Engineer: The target is a LuxR family transcriptional regulator from Phascolarctobacterium succinatutens.

Target sequence: MEKAIEKKLESVDPDSYQMFIDNLATLTPKEEDIFNLYVQGCSTKDIISQLGITENTLKYHNKNIYSKLGVKTRKELLQYIELMRNAEH

Starting nanobody, numbered sequentially along the chain: EVQLVESGGGLVQPGGSLRLSCAASGRHFGLYRFGWFRQAPGQEREFVALIRLSADSTDYSDSAKGRFTISRDNAKNTVYLQMNSLKPEDTGVYFCAASSILDPDEEYWGQGTQVTVSS

This is the structural model for those sequences.
């Protein structure tokens, strides 16, 4: 199971990873705050509660975050975050 | 893992200007938010300015607004604080700080640079 996860992470396109990193600088302050909460391991419920926003507002921000970072889903976002942490070691 | 070195402090007359620099060494400058803080003798360290990953995403203390400008140059791994219309109340040690977007507990501080505003 861990080897399958590592193999999947190793298949990430290096250009896509670099674009993800470069595009972090395009996040608005609200989008950066949301991104940071994902980095901290917060669930969507946690984010909604902590920021005092609605679920629909979070979906709107997530759509913009995904578009800017070149990902399609929350799962993909979290995969890139994990890859970034491993690369920083 | 990130080292921060401030420079550009000095003695200046009221109404004058100074530009502080914070040279960052280490990996991935673009993954850090940066801030300037200051500490006057006998006082607690106070927030002055913040710059996020985007250079357009800045915030200032009430005392800094309109007079100070924080900026970053990712190509030079350097953060700046342009200080204009300086007042004696701005006197203190100015510290650069960095916080990683990947690890909120990862926080780095420089050693500070002295700014003295006096006639």
């Amino acid at each position: 199971m861990e080897k399958a996860i590592e193999k999947k992470l190793e298949s990430v396109d290096p250009d896509s990873y670099q674009m993800f990193i470069d595009n972090l600088a395009t996040l608005t302050p609200k989008e950066e705050d949301i991104f940071n909460l994902y980095v901290q391991g917060c669930s969507t419920k946690d984010i909604i509660s902590q920021l005092g926003i609605t679920e629909n507002t979070l979906k709107y921000h997530n759509k913009n975050i995904y578009s800017k970072l070149g990902v399609k889903t929350r799962k993909e976002l979290l995969q890139y975050i994990e890859l970034m942490r491993n690369a920083e070691h | 893992e990130v080292q921060l070195v401030e420079s550009g402090g000095g003695l200046v007359q009221p109404g004058g200007s100074l530009r502080l620099s914070c040279a960052a060494s280490g990996r991935h400058f673009g993954l850090y938010r940066f801030g300037w803080f200051r500490q006057a003798p006998g006082q607690e360290r106070e927030f002055v300015a913040l710059i996020r990953l985007s250079a357009d995403s800045t915030d200032y203390s009430d005392s800094a607004k309109g007079r100070f400008t924080i900026s970053r140059d990712n190509a030079k791994n350097t953060v700046y604080l342009q200080m204009n219309s300086l007042k004696p109340e701005d006197t203190g040690v100015y510290f650069c700080a960095a916080s990683s977007i990947l690890d909120p507990d990862e926080e780095y501080w420089g050693q500070g640079t002295q700014v003295t505003v006096s006639s």

Analyst: Every structure and binding outcome discussed here is a computational prediction, not a measurement.

Engineer: What happens to binding when the binder carries His28Asn/Ser54Asn?

Analyst: It is predicted to improve, so this becomes the parent, the design that later steps build on. In CDR1, His28 hydrogen-bonds to target Glu88, which Asn28 only grazes. In CDR2, Asn54 keeps serine's hydrogen bond to the backbone of target Ala25. Binder Leu31 also loses some packing, so the contacts don't explain the gain.

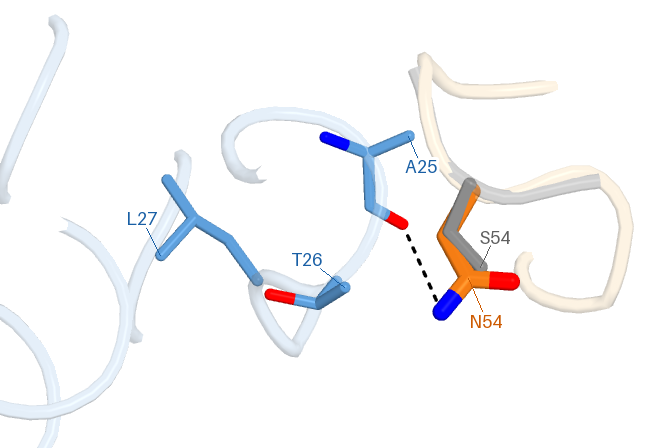
Ser54Asn near target Ala25, Thr26 and Leu27, with the old side chain gray, the new one orange and target residues blue. The close-ups each come from a single predicted structure, whose polar contacts are dashed; the text counts only contacts that most of the models share.

Engineer: True or false: with Asn54Tyr/Ser100His, the binder no longer binds as well as the parent.

Analyst: True; predicted binding is far worse, with no reliable pose. Ser100 in CDR3 has no stable target contact, whereas Asn54 bonds to the target's backbone. A ring may be too bulky there, though either substitution could be responsible.

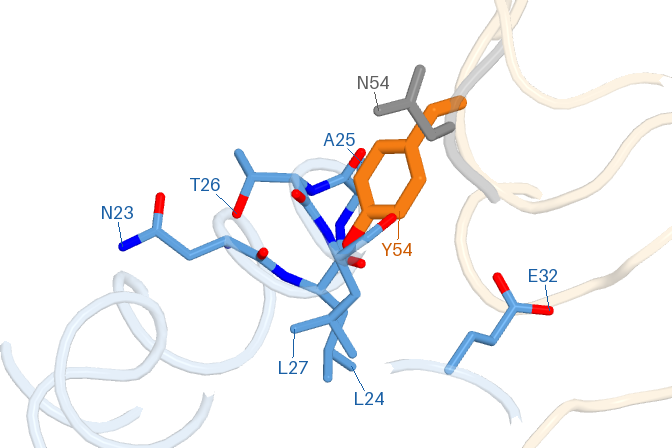
Asn54Tyr laid onto the parent's pose near target Leu24, Ala25 and Leu27.

Engineer: Is complex formation favoured or disfavoured by Asp103Gly/Pro104Ile in CDR3?

Analyst: Favoured in the prediction, and both carry forward. Asp103 has no lasting contact, while Gly103 brushes target Asn36, Val39 and Gln40. Pro104 rests on target Gln40; Ile104 lies against Val39 and Arg85 instead. Binder Ile101 gains a backbone hydrogen bond to target Asn36, although binder Arg33 loses its salt bridge to target Glu32. A more flexible loop may settle closer.

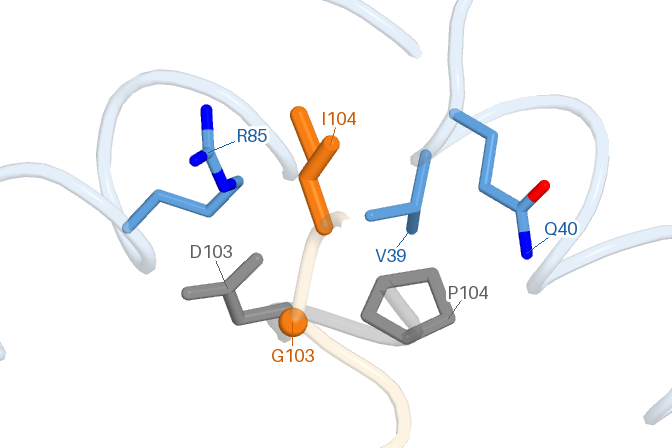
Asp103Gly/Pro104Ile near target Val39, Gln40 and Arg85, with the old binder laid onto the new pose.

Engineer: What does Leu31Ile/Gly103Ala do to binding?

Analyst: It probably deteriorates, so the parent stays. Ile31 packs against target Glu88, which leucine only skims, but Ala103 loses glycine's light contacts with target Asn36, Val39 and Gln40. Binder Arg33 also stops packing against that Asn36. Even a methyl group may hold CDR3 away, though this pair doesn't isolate it.

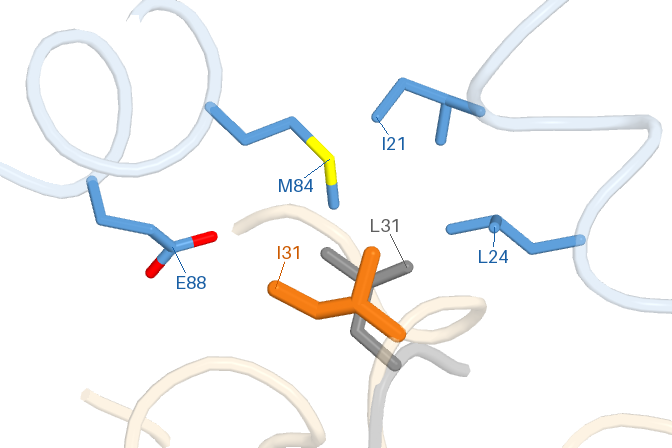
Leu31Ile near target Ile21, Leu24, Met84 and Glu88.

Engineer: True or false: Leu53Val/Ile101Phe binds less well than the parent.

Analyst: True, by a wide predicted margin, and no convincing complex emerges. In the parent, Leu53 in CDR2 lies against target Leu24 and Ala25, and Ile101 in CDR3 against target Glu32 and Phe35. Valine shortens one contact while phenylalanine may crowd the other; their effects can't be separated here.

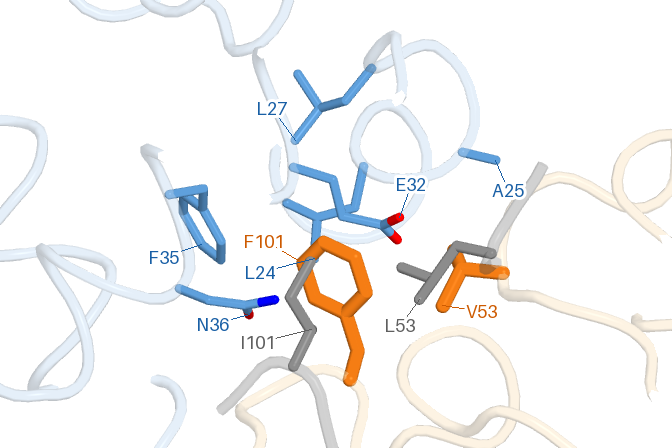
Leu53Val/Ile101Phe near target Leu24, Ala25, Glu32 and Phe35.

Engineer: Is the complex favoured or disfavoured by Leu31Ser/Asn54Phe?

Analyst: Strongly disfavoured in the model, which finds no dependable pose. Serine removes a hydrophobic side chain that lightly touches target Leu24 and Glu88. Phenylalanine puts another ring where Asn54 bonds to the backbone of target Ala25, and its side chain cannot donate a hydrogen bond.

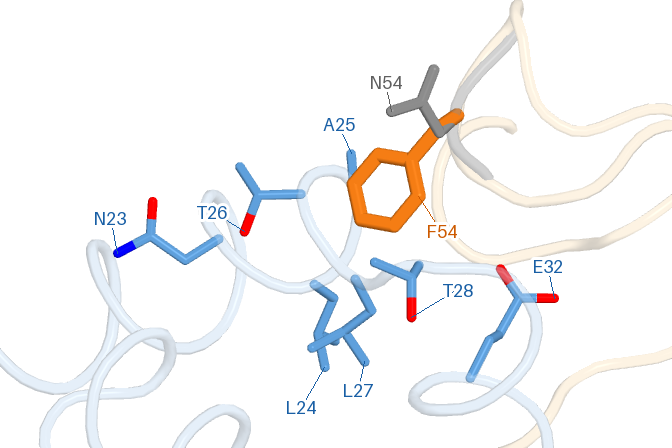
Asn54Phe laid onto the parent's pose near target Ala25, Leu27 and Glu32.

Engineer: What happens to binding with Ser57Gly in CDR2?

Analyst: It probably improves, giving a new parent. Ser57 packs against target Pro29, which glycine scarcely reaches. Elsewhere, binder Asn28 gains a hydrogen bond to target Tyr17 and binder Leu31 meets target Ile21, while binder Arg33 loses packing. The benefit may be indirect, with a smaller, more flexible residue letting the nanobody reseat itself.

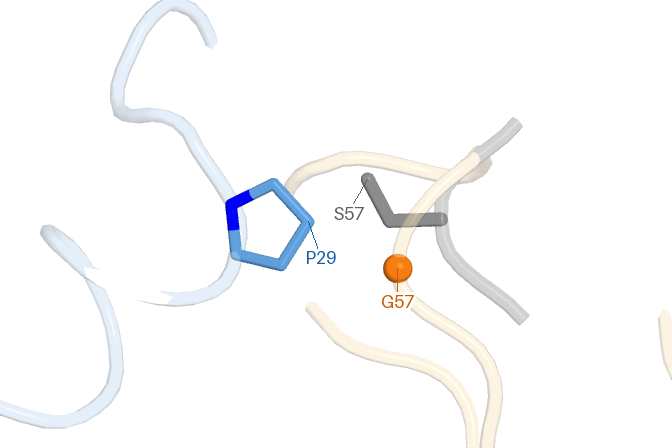
Ser57Gly beside target Pro29.

Engineer: True or false: Leu31Pro/Arg33Asn/Leu102Asn weakens binding relative to the parent.

Analyst: True; the predicted loss is large, leaving the pose uncertain. In CDR1, Leu31 rests on target Ile21 and Glu88, and Arg33 forms salt bridges with target Glu32 and Asp33. In CDR3, Leu102 sits among target Phe20, Phe35 and Met84. The step restricts the CDR1 backbone, removes a complementary charge and puts an amide in a greasy site; any of these could hurt.

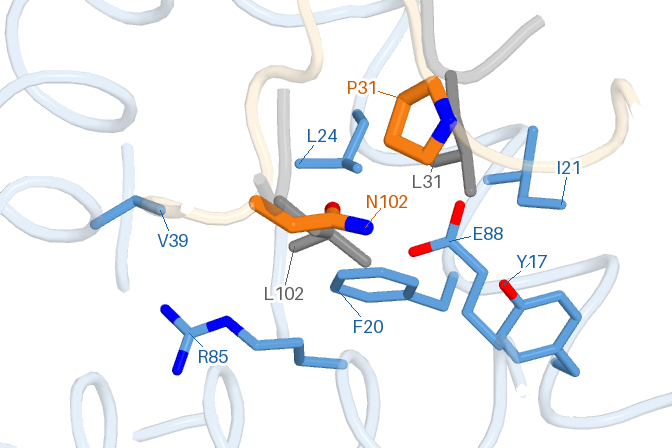
Leu31Pro/Leu102Asn laid onto the parent's pose near target Phe20, Ile21, Arg85 and Glu88.

Engineer: Does Arg33Ser/Ile104Leu favour or disfavour the complex?

Analyst: It heavily disfavours it, according to the prediction. Leu104 keeps isoleucine's contact with target Arg85 and adds Gln40, but Ser33 makes no consistent contact, giving up the salt bridges to target Glu32 and Asp33. Binder Ile101 also loses its bond to target Asn36. Losing the positive charge beside that acidic pair seems the likelier cause.

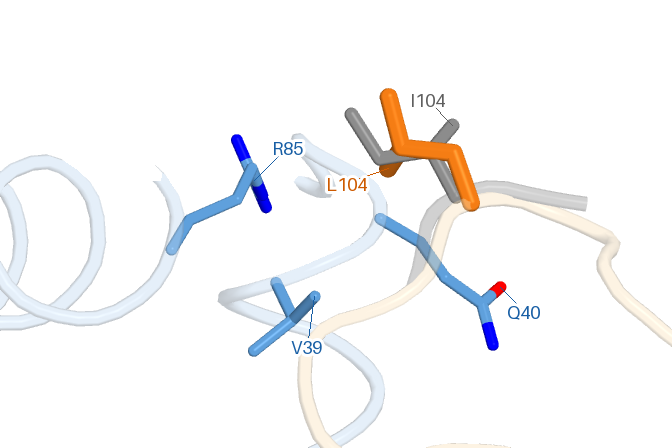
Ile104Leu near target Val39, Gln40 and Arg85.

Engineer: How does binding respond to Tyr32Lys/Asn54Glu?

Analyst: It probably deteriorates sharply; no trustworthy pose appears. Binder Tyr32 in CDR1 only grazes target Glu88, but Asn54 now hydrogen-bonds to the backbone of target Leu27 and, through its own backbone, to target Glu32. Glutamate lacks the amide donor and could repel that acidic residue. The lysine's share is unknown.

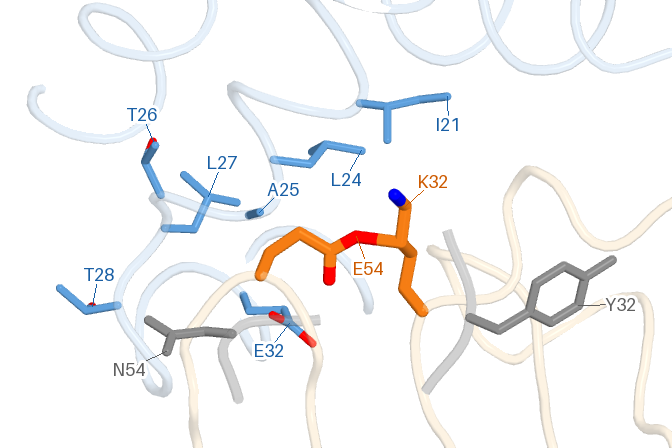
Tyr32Lys/Asn54Glu laid onto the parent's pose near target Ala25, Leu27 and Glu32.

Engineer: True or false: with Arg52Lys/Leu102Ile, binding falls below the parent's.

Analyst: True, far below in the prediction, with no settled pose. Arg52 in CDR2 lies across target Pro29 and Glu32 and pairs with target Asp33; lysine keeps the charge but not the flat end group. Isoleucine branches closer to the backbone than Leu102 and may fit poorly among target Phe20, Phe35 and Met84. Keeping charge and hydrophobicity appears insufficient.

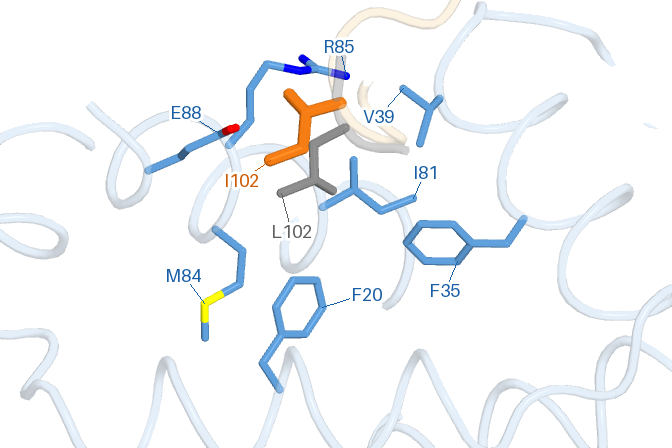
Leu102Ile laid onto the parent's pose near target Phe20, Phe35 and Met84.

Engineer: Is complex formation favoured or disfavoured by Arg52Tyr/Leu53Val/Ile104Thr?

Analyst: Favoured, as modelled, and all three enter the parent. Tyr52 still covers target Pro29 and Glu32, without arginine's salt bridge. Val53 keeps leucine's contacts with target Leu24 and Glu32 and adds Ala25. Thr104 trades target Arg85 for Val39 and Gln40. Binder Asn54 regains target Ala25 and binder Ile101 reaches target Leu24, suggesting a snugger fit, though no single substitution can take the credit. Since Val53 is tolerated here, Phe101 looks the likelier problem in the earlier pair.

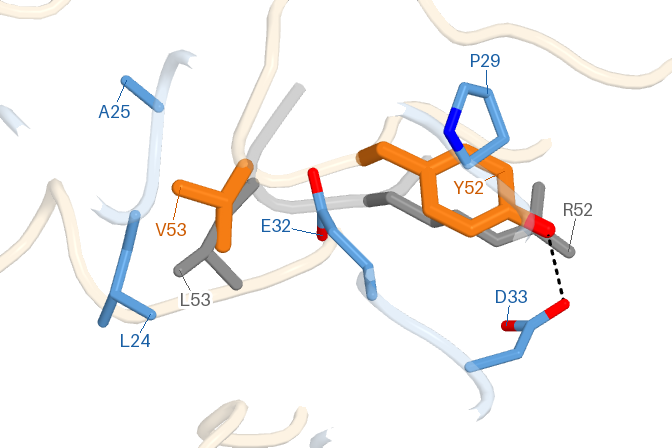
Arg52Tyr/Leu53Val near target Leu24, Ala25, Pro29, Glu32 and Asp33.

Engineer: What happens to binding with Ile101Tyr/Gly103Arg?

Analyst: It is predicted to drop steeply, and the pose becomes unreliable. Ile101 fits against target Leu24, Glu32 and Phe35, and both it and Gly103 make backbone hydrogen bonds to target Asn36. Two larger side chains may keep this stretch of CDR3 from approaching the helix.

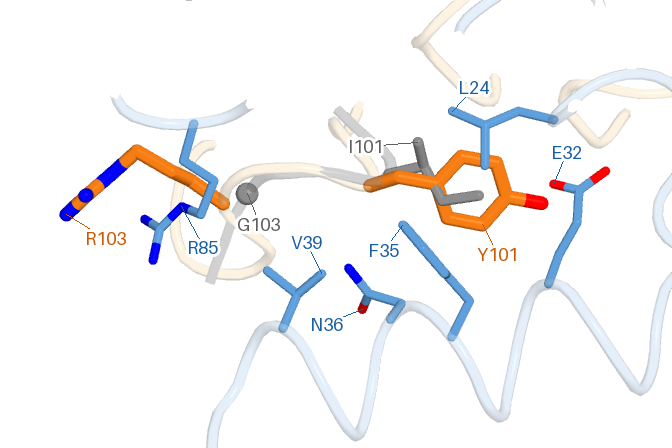
Ile101Tyr/Gly103Arg laid onto the parent's pose near target Leu24, Glu32, Phe35 and Asn36.

Engineer: True or false: Asn54Arg/Leu102Thr binds less well than the parent.

Analyst: True, much less well in the model, with no clear docking position. Arginine may be too long to reproduce the bonds from Asn54 to the backbone of target Ala25 and Leu27. Threonine, shorter and more polar than Leu102, would probably underfill the site among target Phe20, Phe35, Met84 and Arg85.

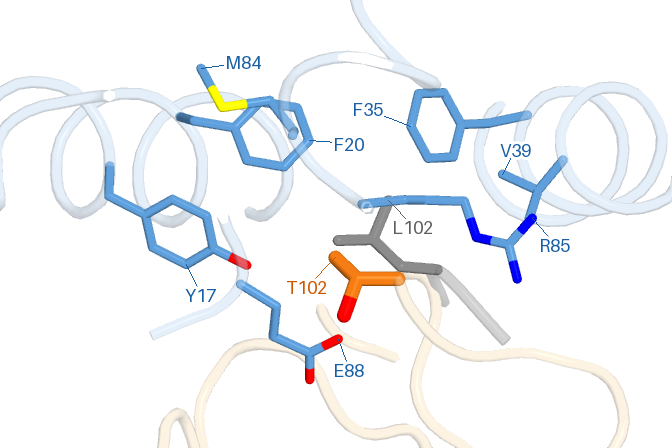
Leu102Thr laid onto the parent's pose near target Phe20, Phe35, Met84 and Arg85.

Engineer: Is the complex favoured or disfavoured by Leu102Arg?

Analyst: Strongly disfavoured; the prediction yields no credible pose. This time the loss belongs to position 102 alone. Arginine would presumably bury a charge where leucine meets target Phe20, Phe35 and Met84, right beside the positive target Arg85.

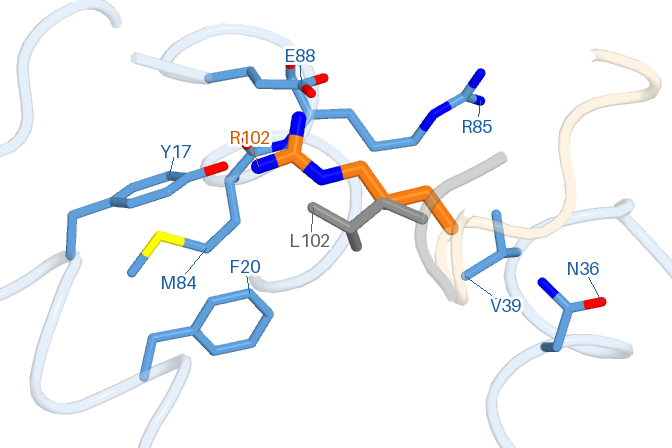
Leu102Arg laid onto the parent's pose near target Phe20, Met84 and Arg85.

Engineer: What does Arg33Tyr/Tyr52Arg/Asn54Tyr do to binding?

Analyst: It probably deteriorates badly, with no pose to rely on. Arginine at 52 features in earlier parents, so suspicion falls more on the new tyrosines. One removes the charge with which binder Arg33 pairs with target Asp33, and may disturb its bond to target Asn36. The other again puts a ring against the backbone around target Ala25.

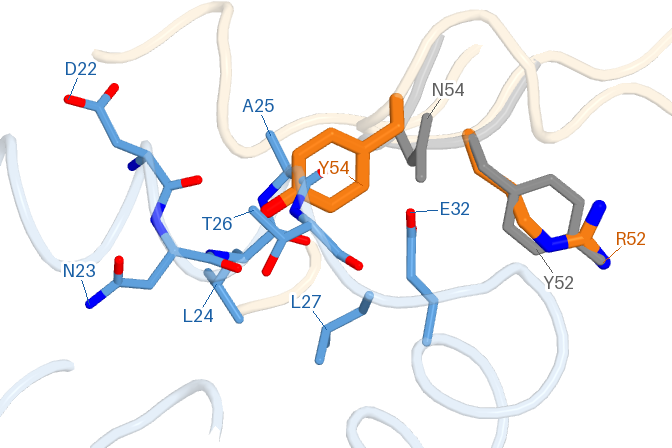
Tyr52Arg/Asn54Tyr laid onto the parent's pose near target Ala25, Leu27 and Glu32.

Engineer: True or false: with Val53Ile/Leu102Trp, the binder falls short of the parent.

Analyst: True, far short as predicted, and its placement is uncertain. Isoleucine adds just one carbon against target Leu24 and Ala25, where both leucine and valine are accommodated. Tryptophan is the stronger suspect: although hydrophobic, it may be too large for leucine's place between target Phe20, Phe35 and Met84.

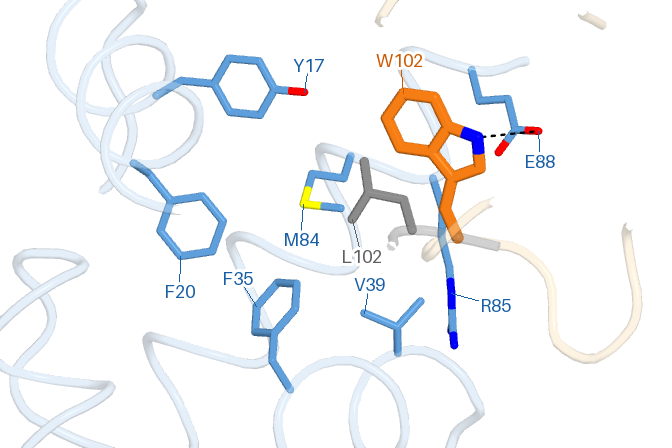
Leu102Trp near target Phe20, Phe35, Met84 and Arg85.

Engineer: Does Tyr52Ile favour or disfavour complex formation?

Analyst: It greatly disfavours it in the model, and no firm pose remains. Tyrosine, like arginine before it, spans target Pro29 and Glu32. Both are long, with a flat, polar end, so the short, branched isoleucine plausibly lacks the reach and shape to cover that surface.

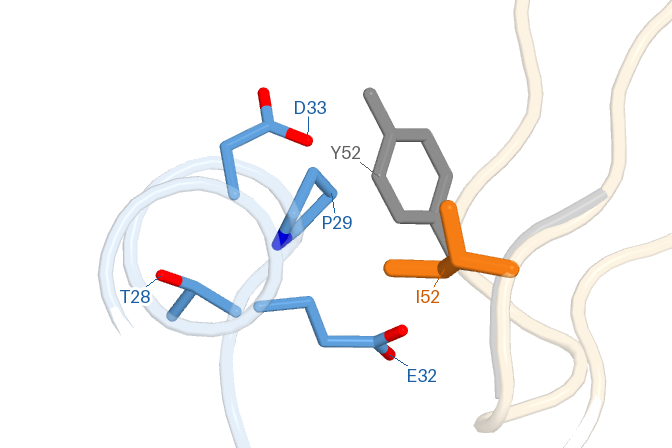
Tyr52Ile laid onto the parent's pose near target Pro29, Glu32 and Asp33.

Engineer: What happens to binding with Leu31Glu/Ile101Leu?

Analyst: It is expected to deteriorate severely, without a well-defined complex. Glutamate brings charge to where Leu31 rests on target Tyr17 and Ile21. Leucine shifts the branch point of Ile101, possibly spoiling its fit against target Leu24, Glu32 and Phe35. Either could account for the loss.

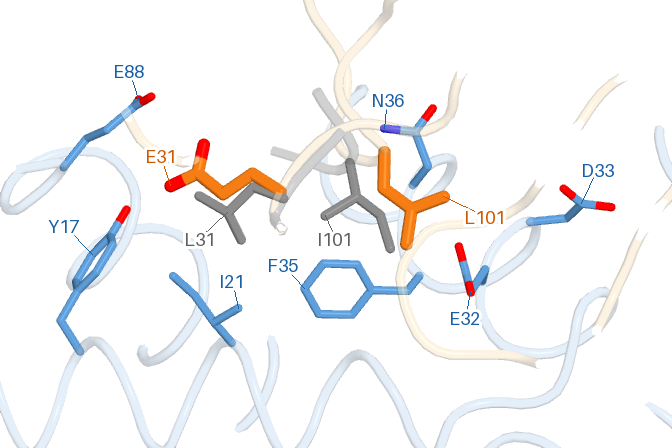
Leu31Glu/Ile101Leu laid onto the parent's pose near target Tyr17, Ile21, Glu32 and Phe35.

Engineer: Which design comes out best overall?

Analyst: The one carrying His28Asn/Arg52Tyr/Leu53Val/Ser54Asn/Ser57Gly/Asp103Gly/Pro104Thr. It is predicted to bind far better than the start, with a confidently modelled interface.

Its sequence: EVQLVESGGGLVQPGGSLRLSCAASGRNFGLYRFGWFRQAPGQEREFVALIYVNADGTDYSDSAKGRFTISRDNAKNTVYLQMNSLKPEDTGVYFCAASSILGTDEEYWGQGTQVTVSS

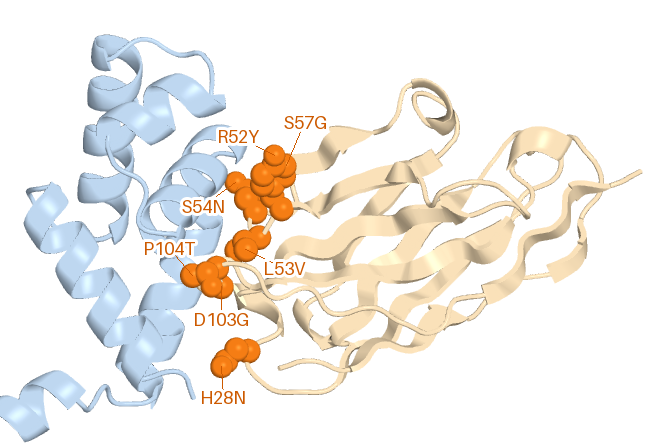
The whole final complex, with the target pale blue, the binder pale orange and side chains that differ from the start as orange spheres.

Engineer: What does this target want from a binder?

Analyst: The predictions favour closely fitted aliphatic side chains on its hydrophobic surface: binder Leu102 among target Phe20, Phe35 and Met84, binder Ile101 and Val53 against target Leu24, and binder Leu31 on target Tyr17 and Ile21. Around these, they favour a positive binder Arg33 facing target Asp33, a long, flat-ended residue at 52 over target Pro29 and Glu32, and a small hydrogen-bond donor at 54 for the backbone around target Ala25. Glycine suits binder positions 57 and 103, while 104 accepts isoleucine or threonine.

They argue against rings or long charged side chains at 54, replacing Arg33, enlarging 103, and changing the shape or polarity of 31, 101 or 102. Among the losses, only Leu102Arg and Tyr52Ile occur alone, so the other warnings are inferred from combined substitutions.